The target is the LigA subunit domain of an extradiol ring-cleavage dioxygenase from Chloroflexota, and the sequence here may be only one domain of the protein. Enzymes of this family open aromatic rings. The binder is an antibody Fv, a VH and a VL.

Target: MSSLQLNAIATRALLDNQFQAAILNGPRRERLNDFDLSEEEIEAVMSIEAPNVDLFIRRLGHLMTTPHLAA

Starting binder: VH: QVQLVQSGAEVKKPGASVKVSCKASGYTFTDYLINWVRQATGQGLEWMGGMIVENGETGYAQKFQGRVTMTTNTAISTAYMELSSLRSEDTAVYYCVRQRNIFLPKDFGVALDPWGQGTLVTVSS VL: QSVLTQPPSASGTPGQRVTISCSGSSSNIGAFGVSWYQQLPGTAPKLLIYSNNKRPSGVPDRFSGSKSGTSASLAIGGLQSEDEADYYCAAADSSSNTLGVFGGGTRLTVL

In silico complex, binder last:
């Protein structure tokens, strides 16, 4: 998975409250289409369950260190 | 080597605007974020805002919302910060700094490196 | 006022070990990695520590960092006169939507 796109998602989630709300409790897939992600990468991010932005970002980081996403 | 070189010192009157430039070299400009941080004389560091250079998206500290605009010209690897409606308390050294996001198993973190040399903006009547 | 709390000053003699504390909250140090910056007089800040305890290339190993709960600490062993500077901690903060909340800074004097 591209670290640039994950960096952009994490940064925007911290800085933009509307994006944060959409990614946590709203139309996450629609917001992810704003990024250059493969369908496999989108599905991986969609599988993240997090009640707040702190946990979302931590779990997003696990995608960068987990081989099943790179494959 | 990776470096950021900023435009020279500015003297402004209250109510004016200032635009500081920050030219990057030694790395792929669009691969990282740029932040602006200021420091009033004898004071600490204050984050003003940041930009995702790749797509131009910005986030500003609430204190500066409505007065600050951050832009880039990627063709010349240059970032800009414009601060309007200047007041005497805006007298400070303004730094641009490159941001790297670090994803760790337990903690997301930010590293700010390198810093520009700073641009003194003096606001006086 | 700074979001992260540091003592305003610290001191030591050459060869001693000095620590500088940084106190935050669950929305910053408790959730995100801490970085530390050294600012020598009249110069721009320089990255000393990132990700709580990692040193960039060129930073001596006598500088070390740690984090416990919502607090972080910078330790400087084998103190040298050139370590006289201002030191800042920083972290992202989810409650104020910032990538860089800073401590108020600690001025280290080498006696």
């Amino acid at each position: 998975m591209s670290s640039l796109q994950l960096n952009a998602i994490a940064t925007r989630a911290l800085l933009d409250n509307q994006f944060q709300a959409a990614i946590l409790n709203g139309p996450r897939r629609e917001r992810l289409n704003d990024f250059d992600l493969s369908e496999e990468e989108i599905e991986a991010v969609m599988s993240i369950e997090a009640p707040n932005v702190d946990l979302f970002i931590r779990r997003l980081g696990h995608l960068m260190t987990t081989p099943h996403l790179a494959a | 080597q990776v470096q950021l070189v900023q435009s020279g010192a500015e003297v402004k009157k209250p109510g004016a605007s200032v635009k500081v430039s920050c030219k990057a070299s030694g790395y792929t400009f669009t691969d990282y974020l740029i932040n602006w941080v200021r420091q009033a004389t004898g004071q600490g560091l204050e984050w003003m805002g940041g930009m995702i250079v790749e797509n131009g998206e910005t986030g500003y500290a609430q204190k500066f919302q409505g007065r600050v605009t951050m832009t880039t010209n990627t063709a010349i690897s240059t970032a800009y910060m414009e601060l309007s409606s200047l007041r005497s308390e805006d007298t400070a050294v303004y730094y641009c700094v490159r941001q790297r996001n670090i994803f760790l198993p337990k903690d997301f973190g930010v590293a700010l490196d390198p810093w520009g040399q700073g641009t003194l903006v003096t606001v006086s009547s | 006022q700074s979001v992260l709390t540091q003592p305003p000053s610290a001191s030591g003699t050459p060869g001693q070990r000095v620590t500088i504390s940084c106190s935050g909250s669950s929305s910053n140090i408790g959730a995100f990695g801490v970085s530390w910056y050294q600012q020598l007089p009249g110069t721009a800040p320089k990255l000393l520590i990132y990700s709580n305890n990692k040193r960039p290339s060129g930073v001596p190993d006598r500088f070390s960092g740690s984090k416990s709960g919502t607090s972080a600490s910078l330790a400087i062993g084998g103190l040298q006169s050139e370590d006289e500077a201002d030191y800042y901690c920083a972290a992202a903060d989810s409650s104020s939507n910032t990538l860089g909340v800073f401590g108020g800074g600690t001025r280290l004097t080498v006696l």

The site is mostly helical. One stretch runs from about S3 to Q20, another from V53 to G61, with loop residues such as N52 and M64 nearby. It mixes hydrophobic residues (L6, A10, L14, I57) with charged ones (R12, D54, R58). Residues marked H: or L: belong to the binder's heavy or light chain; unprefixed ones belong to the target. Numbering is sequential along each chain.

Structures and outcomes alike are computed, not measured: each replacement is judged by how a structure prediction model scores the interface. Whether any design really binds is unknown. Each step starts from the parent sequence, the best design so far.

### Step 1: H:31, L:32 and L:99

What happens when H:D31->H in CDR-H1, L:F32->R in CDR-L1 and L:L99->D in CDR-L3 go in together?

The trio is inferior by the score, so the parent sequence is kept. In the parent, H:D31 touches L4, L:F32 lies against L14 and D54, and L:L99 sits against T11, L14 and L15. The new complex has no reliable placement, so its contacts can't be read. One likely cost is the acid at L:99, a charge set beside two leucines.

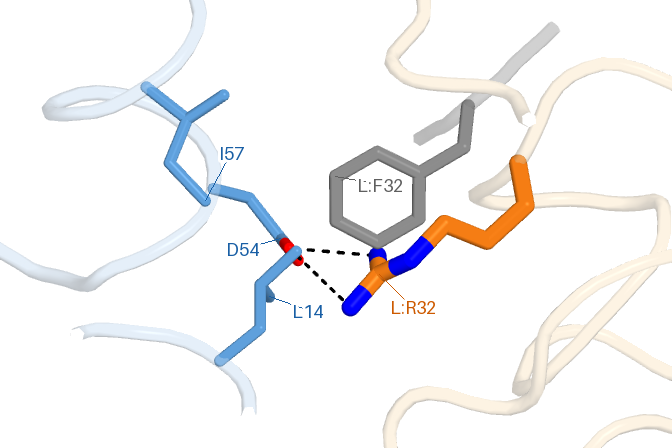
L:F32->R near L14, D54 and I57, with the old side chain gray, the new one orange and the target's residues blue. Only one of the repeated predictions is pictured each time, with dashes for its possible hydrogen bonds; only those that persist from model to model count as bonds in the text.

### Step 2: H:108, L:26 and L:32

Can H:F108->Y in CDR-H3 be combined with L:S26->I and L:F32->I, both in CDR-L1?

This set ranks lower, and the parent sequence stands. H:F108 starts out against A10, L14 and I57, L:F32 against L14 and D54, while L:S26 only grazes D54. The model again gives no trustworthy pose. Losing the aromatic ring at L:32 may be part of the problem, though the step doesn't separate the three.

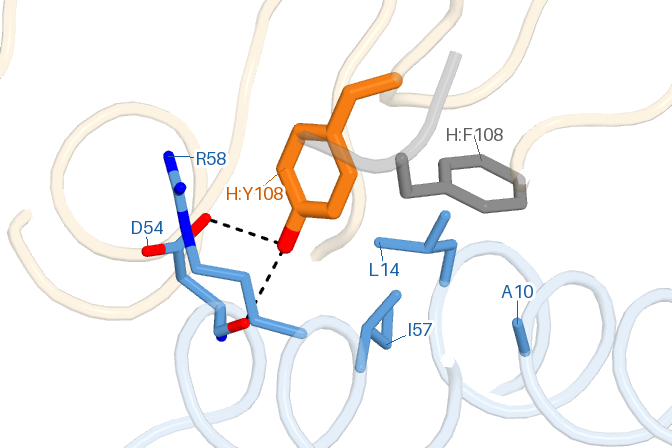
H:F108->Y with target residues A10, L14, D54, I57 and R58.

### Step 3: H:106 and L:94

Do H:K106->G in CDR-H3 and L:S94->T in CDR-L3 matter to the interface?

Predicted binding is unchanged, and neither replacement is carried forward. H:K106 uses its backbone to hydrogen-bond R58, and L:S94 hydrogen-bonds D54. The new contacts aren't modelled reliably, but threonine keeps serine's hydroxyl, and a backbone hydrogen bond needs no particular side chain. That may be why little changes.

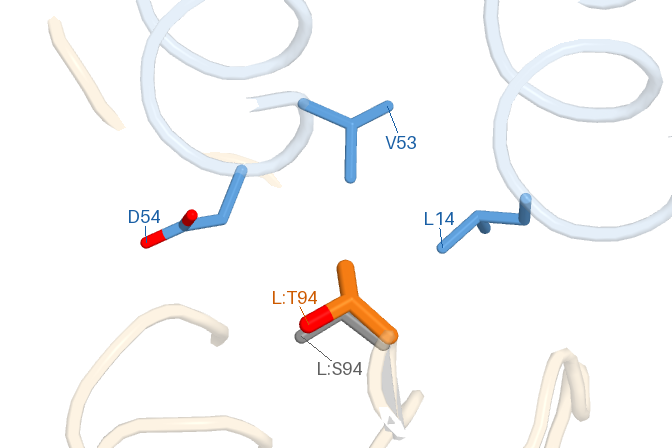
L:S94->T beside target residues L14, V53 and D54.

### Step 4: H:54

What does H:E54->M do, alone, in CDR-H2?

It is predicted to improve binding, and H:M54 enters the parent sequence. The glutamate only skims Q5; the methionine lies against both L4 and Q5. A likely reason is that an uncharged, hydrophobic side chain suits L4 better than an acid does.

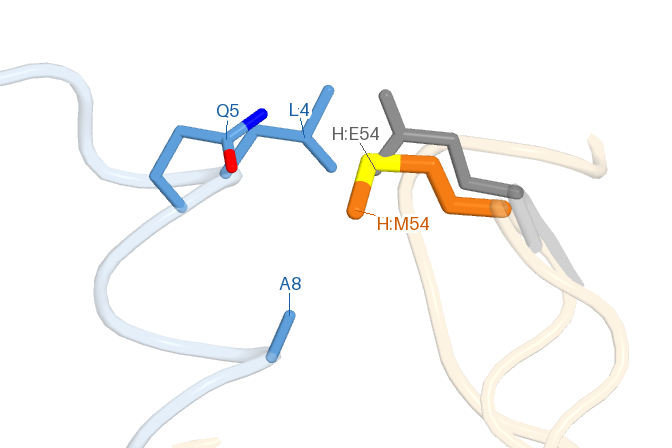
H:E54->M with target residues L4, Q5 and A8.

### Step 5: H:57 and H:100

How does the design respond to H:E57->L in CDR-H2 with H:R100->L in CDR-H3?

The pair ranks higher, and both leucines are carried forward. H:E57 had a salt bridge with R12; H:L57 gives that up but still lies against R12. H:R100 had no steady contact, and H:L100 only brushes N7. Elsewhere, H:Q99 gains a hydrogen bond to T11 and H:N101 reaches S3 and L4, while H:I52 loses T11 and H:F103 loses M64. The contacts don't show which replacement helps.

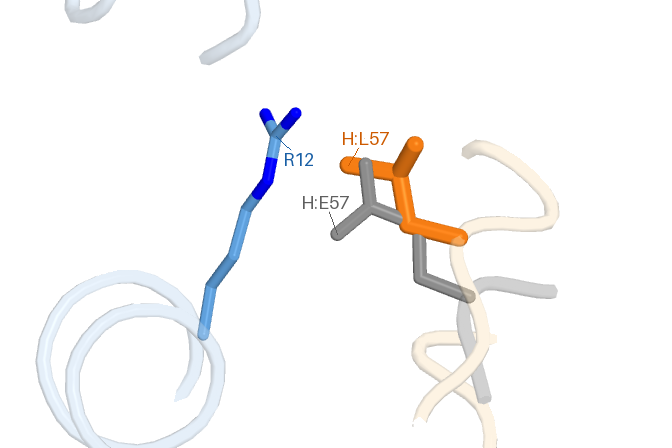
H:E57->L facing target residue R12.

### Step 6: H:31, H:105 and H:108

What follows from H:D31->G in CDR-H1 with H:P105->L and H:F108->L in CDR-H3?

The modelled interaction gets far weaker, and all three are dropped. In the parent, H:F108 lies against N7, A10, L14 and I57, whereas H:D31 and H:P105 make only glancing contact with L4 and G61. H:F108 therefore has the most contact to lose, but without a dependable new pose the blame can't be divided.

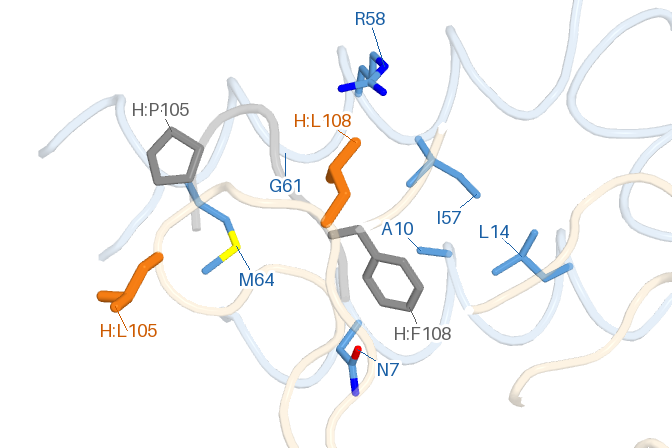
H:F108->L and H:P105->L among target residues N7, A10, L14, I57, R58, G61 and M64.

### Step 7: H:57, H:103 and L:97

Where do H:L57->E in CDR-H2, H:F103->Q in CDR-H3 and L:N97->G in CDR-L3 lead?

Together they are superior by the score, and all three join the parent sequence. H:E57 regains its salt bridge with R12, though it also comes near the like-charged D34. H:F103 had covered L6, N7, A10, L60 and G61; H:Q103 has one hydrogen bond to S3 instead. L:N97 had hydrogen bonds to N17 and the backbone of L14, and L:G97 merely grazes L14 and L15. H:M54 also loses Q5. The restored charge pair could outweigh these losses, but nothing here isolates it.

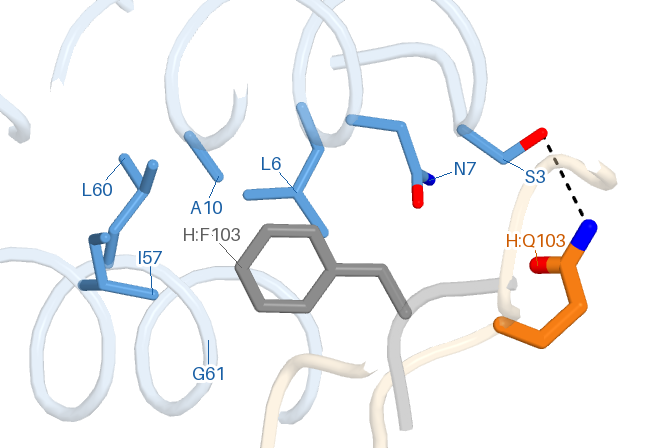
H:F103->Q with target residues S3, L6, N7, A10, I57, L60 and G61.

### Step 8: H:103, H:106 and L:54

What changes with H:Q103->F and H:K106->G in CDR-H3 and L:K54->E in CDR-L2?

Predicted binding is improved by a wide margin, and the whole set is carried forward. H:F103 now spans L6, N7, A10, I57, L60, G61 and M64, where H:Q103 had only its bond to S3. The other two positions have no steady target contact before or after. The binder also shifts in the model: H:D31 regains L4, and H:I52 gains T11 and L15. The aromatic ring on a largely hydrophobic patch is the likeliest contributor, though this step alone can't prove it.

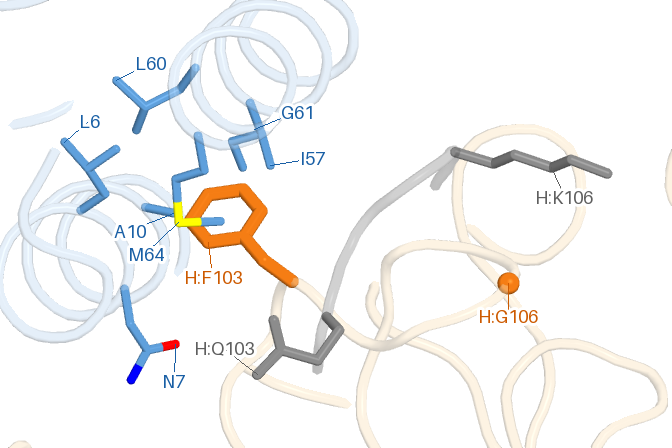
H:Q103->F and H:K106->G near target residues L6, N7, A10, I57, L60, G61 and M64, with the old binder laid onto the new pose.

### Step 9: H:103

Can a small polar residue, H:F103->T, do the same job?

On its own, this replacement is predicted to impair binding, so phenylalanine stays. Of the seven target residues H:F103 lies against, H:T103 keeps only M64. The pose moves too: H:D31 loses L4 and H:I52 loses T11 and L15, while H:Q99 bonds to T11 and H:N101 reaches S3. Threonine is probably too small to cover the patch.

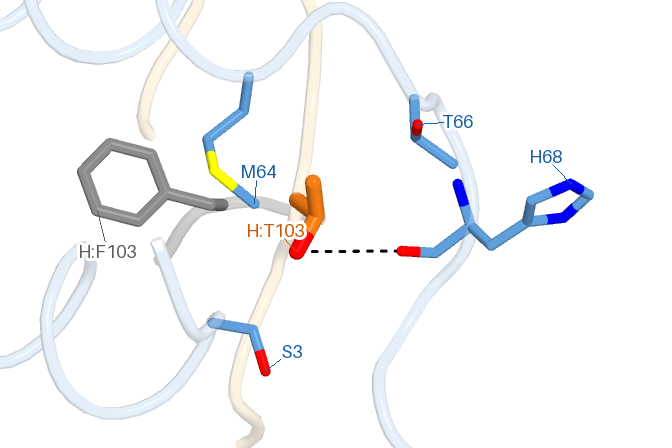
H:F103->T with target residues S3, M64, T66 and H68, the old binder laid onto the new pose.

### Step 10: H:52

Is there room for charge at H:I52->R, in CDR-H2?

This single replacement ranks far lower, and the parent sequence keeps its isoleucine. H:I52 sits against A8, T11, R12 and L15. No reliable pose comes back with arginine, whose positive charge probably suits neither the hydrophobic neighbors nor R12.

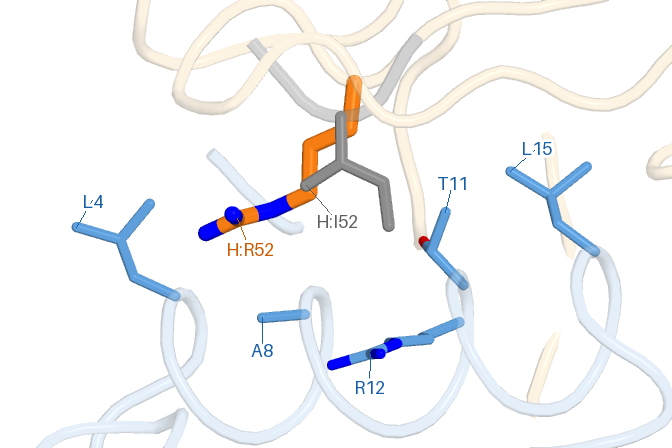
H:I52->R among target residues L4, A8, T11, R12 and L15.

### Step 11: H:54, H:99 and H:101

How do H:M54->S in CDR-H2 and H:Q99->T and H:N101->Y in CDR-H3 fare as a set?

By the score they are far inferior, and none is kept. H:S54 loses the contact with Q5, and H:T99 loses a light touch on T11. H:N101 had hydrogen-bonded the backbone of S3; H:Y101 bonds to T11 instead and still lies against N7. H:I52 also loses A8 and L15. Serine is shorter and more polar than methionine, which may account for some of the drop.

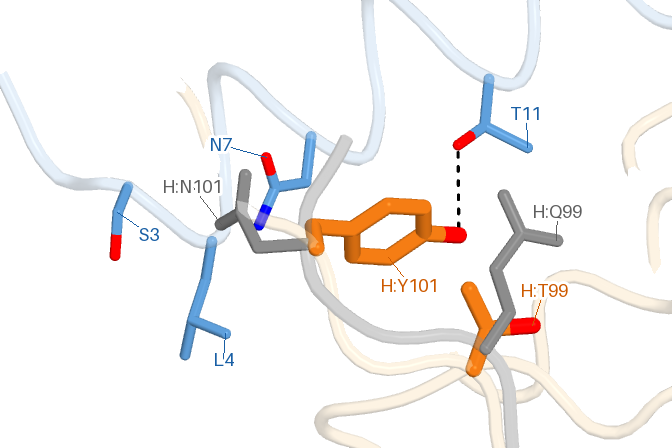
H:N101->Y and H:Q99->T with target residues S3, L4, N7 and T11.

### Step 12: H:57, H:108 and L:94

What do H:E57->N in CDR-H2, H:F108->V in CDR-H3 and L:S94->K in CDR-L3 bring?

The combination ranks higher, and all three enter the parent sequence. H:E57 had a salt bridge with R12 but sat near the like-charged D16; H:N57 hydrogen-bonds R12. H:V108 keeps contact with R58 and loses G61. L:S94 had a hydrogen bond to D54, and L:K94 has a salt bridge with it, touches V53, and bonds to Q20 through its backbone. L:F32 gains L14 and D54, while H:W47 loses L15. Lysine's charge opposite D54 plausibly helps, but the three aren't tested apart.

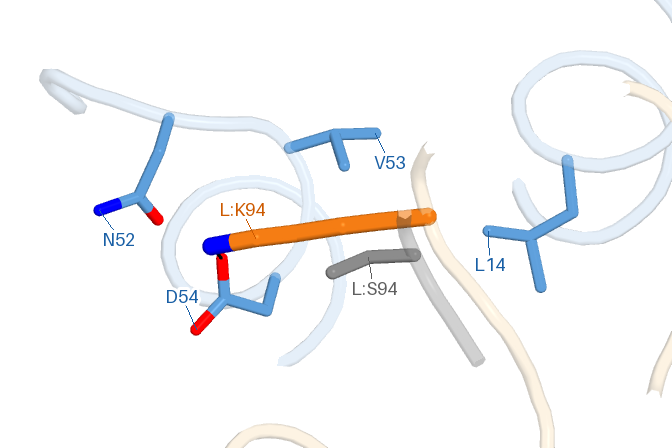
L:S94->K beside target residues L14, N52, V53 and D54.

### Step 13: H:59, L:31 and L:95

Will the interface take H:G59->K in CDR-H2, L:A31->P in CDR-L1 and L:S95->T in CDR-L3?

Predicted binding is greatly reduced, and the parent sequence is unchanged. L:A31 lies against D54 and hydrogen-bonds R58 through its backbone; H:G59 lightly touches L15; L:S95 has no steady contact. The new pose is unreliable. Lysine's charge near L15 may hurt, but the set can't be untangled.

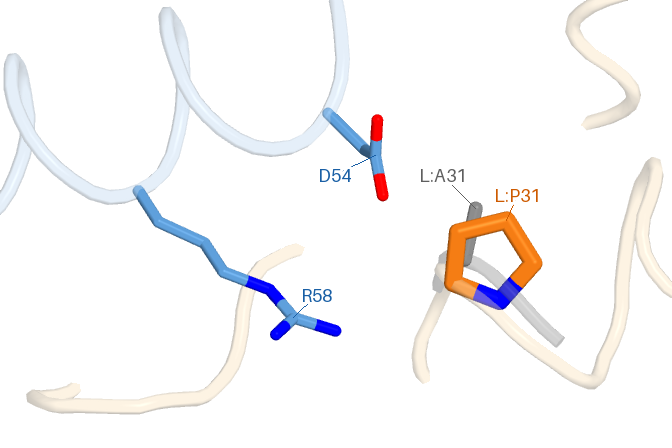
L:A31->P with target residues D54 and R58.

### Step 14: H:54, H:57 and H:107

What if H:M54->N and H:N57->W in CDR-H2 meet H:D107->E in CDR-H3?

The modelled interaction weakens sharply, so all three are left out. The replaced residues still make contact: H:N54 hydrogen-bonds Q5 and touches L4, H:W57 lies against R12, L15 and D16, and H:E107 keeps the salt bridge with R58. The losses are next door, where H:D31 drops L4 and H:I52 drops T11 and R12. Tryptophan's bulk may be displacing these neighbors.

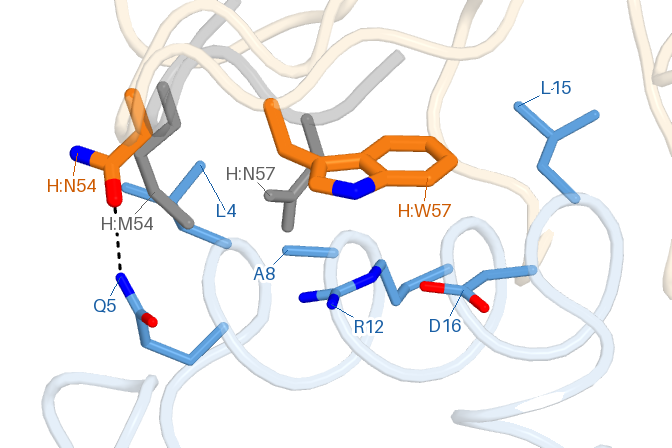
H:N57->W and H:M54->N among target residues L4, Q5, A8, R12, L15 and D16.

### Step 15: L:99

Does one hydrophobic residue serve as well as another in L:L99->M, in CDR-L3?

The two come out about level, and leucine is retained. L:L99 sits against T11 and L15; L:M99 touches both and adds L14. Both side chains are uncharged and hydrophobic, which probably explains the tie.

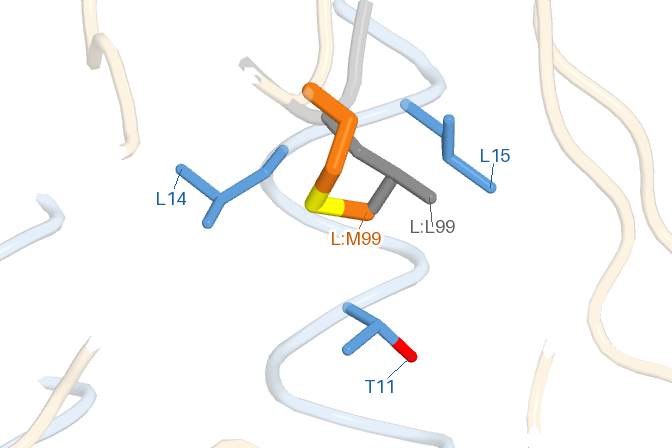
L:L99->M with target residues T11, L14 and L15.

### Step 16: H:27

Can a residue without steady target contact still matter, as in H:Y27->L in CDR-H1?

The replacement is inferior by the score, and tyrosine stays. Neither side chain holds a steady contact. Around them, H:M54 loses Q5, H:N101 loses its bond to the backbone of S3 and H:I102 loses T11, while H:W47 gains L15 and H:Q99 bonds to T11. These mixed changes don't explain the result.

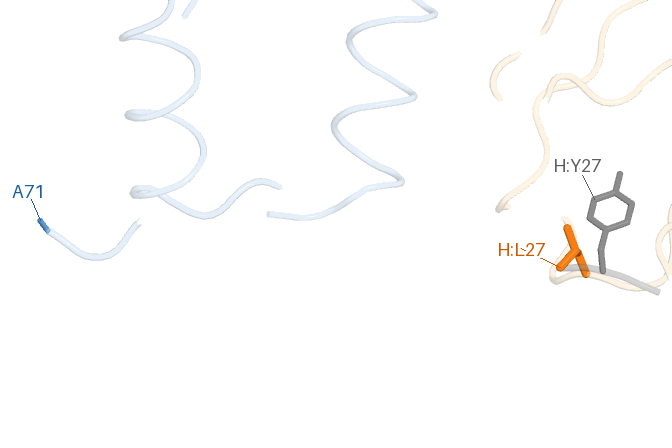
H:Y27->L near target residue A71.

### Step 17: H:32, H:33 and H:98

How does the parent sequence take H:Y32->R and H:L33->K in CDR-H1 with H:R98->Y in CDR-H3?

The set ranks far lower and isn't adopted. Only H:L33 has a steady target contact, against T11; the new pose is unreliable. Swapping that hydrophobic side chain for a charged one is a plausible cost, but the other two changes may share it.

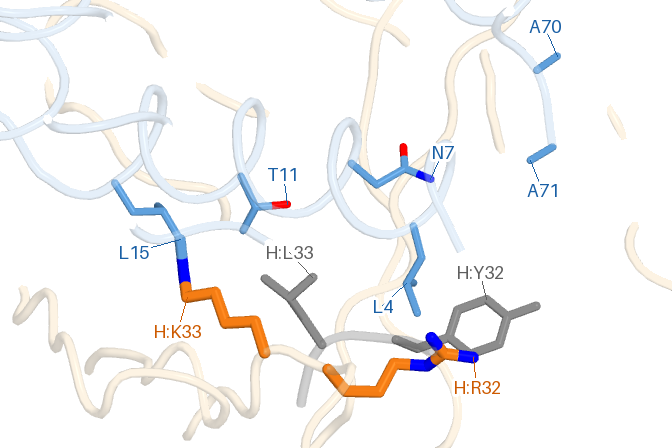
H:L33->K and H:Y32->R with target residues L4, N7, T11, L15, A70 and A71.

### The best design

The parent sequence from step 12 is the overall best, ranking far above the starting binder. It carries H:M54, H:N57, H:L100, H:G106, H:V108, L:E54, L:K94 and L:G97, with H:F103 back as it began.

Final binder: VH: QVQLVQSGAEVKKPGASVKVSCKASGYTFTDYLINWVRQATGQGLEWMGGMIVMNGNTGYAQKFQGRVTMTTNTAISTAYMELSSLRSEDTAVYYCVRQLNIFLPGDVGVALDPWGQGTLVTVSS VL: QSVLTQPPSASGTPGQRVTISCSGSSSNIGAFGVSWYQQLPGTAPKLLIYSNNERPSGVPDRFSGSKSGTSASLAIGGLQSEDEADYYCAAADKSSGTLGVFGGGTRLTVL

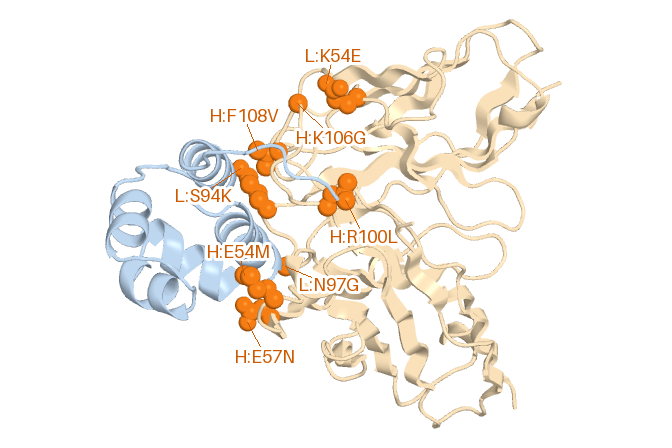
The whole final complex, target pale blue and binder pale orange, with the side chains that differ from the start as orange spheres.

### What this target wants from a binder

The predictions favor a large aromatic side chain at H:103, over L6, A10, I57 and L60. Threonine there is worse by itself; glutamine appears in an improving set, but restoring phenylalanine comes with a much larger gain.

Around the first helix, they favor hydrophobic side chains. H:52 should stay isoleucine rather than arginine. Methionine at H:54 beats glutamate, and serine and asparagine appear there only in losing sets. At L:99, leucine and methionine are equivalent, while aspartate belongs to a losing trio.

Charge seems useful where it has a partner: L:K94 opposite D54, and H:D107 opposite R58. H:57, facing R12, is more forgiving, since glutamate, leucine and asparagine all occur in improving sets, though tryptophan falls in a losing one. H:108 is unsettled: valine arrives with a gain, tyrosine and leucine with losses, always in company.

What to avoid is unpaired charge against the hydrophobic surface, and small polar residues where broad contact is needed. H:Y27 is also best left alone, even though its contacts don't say why.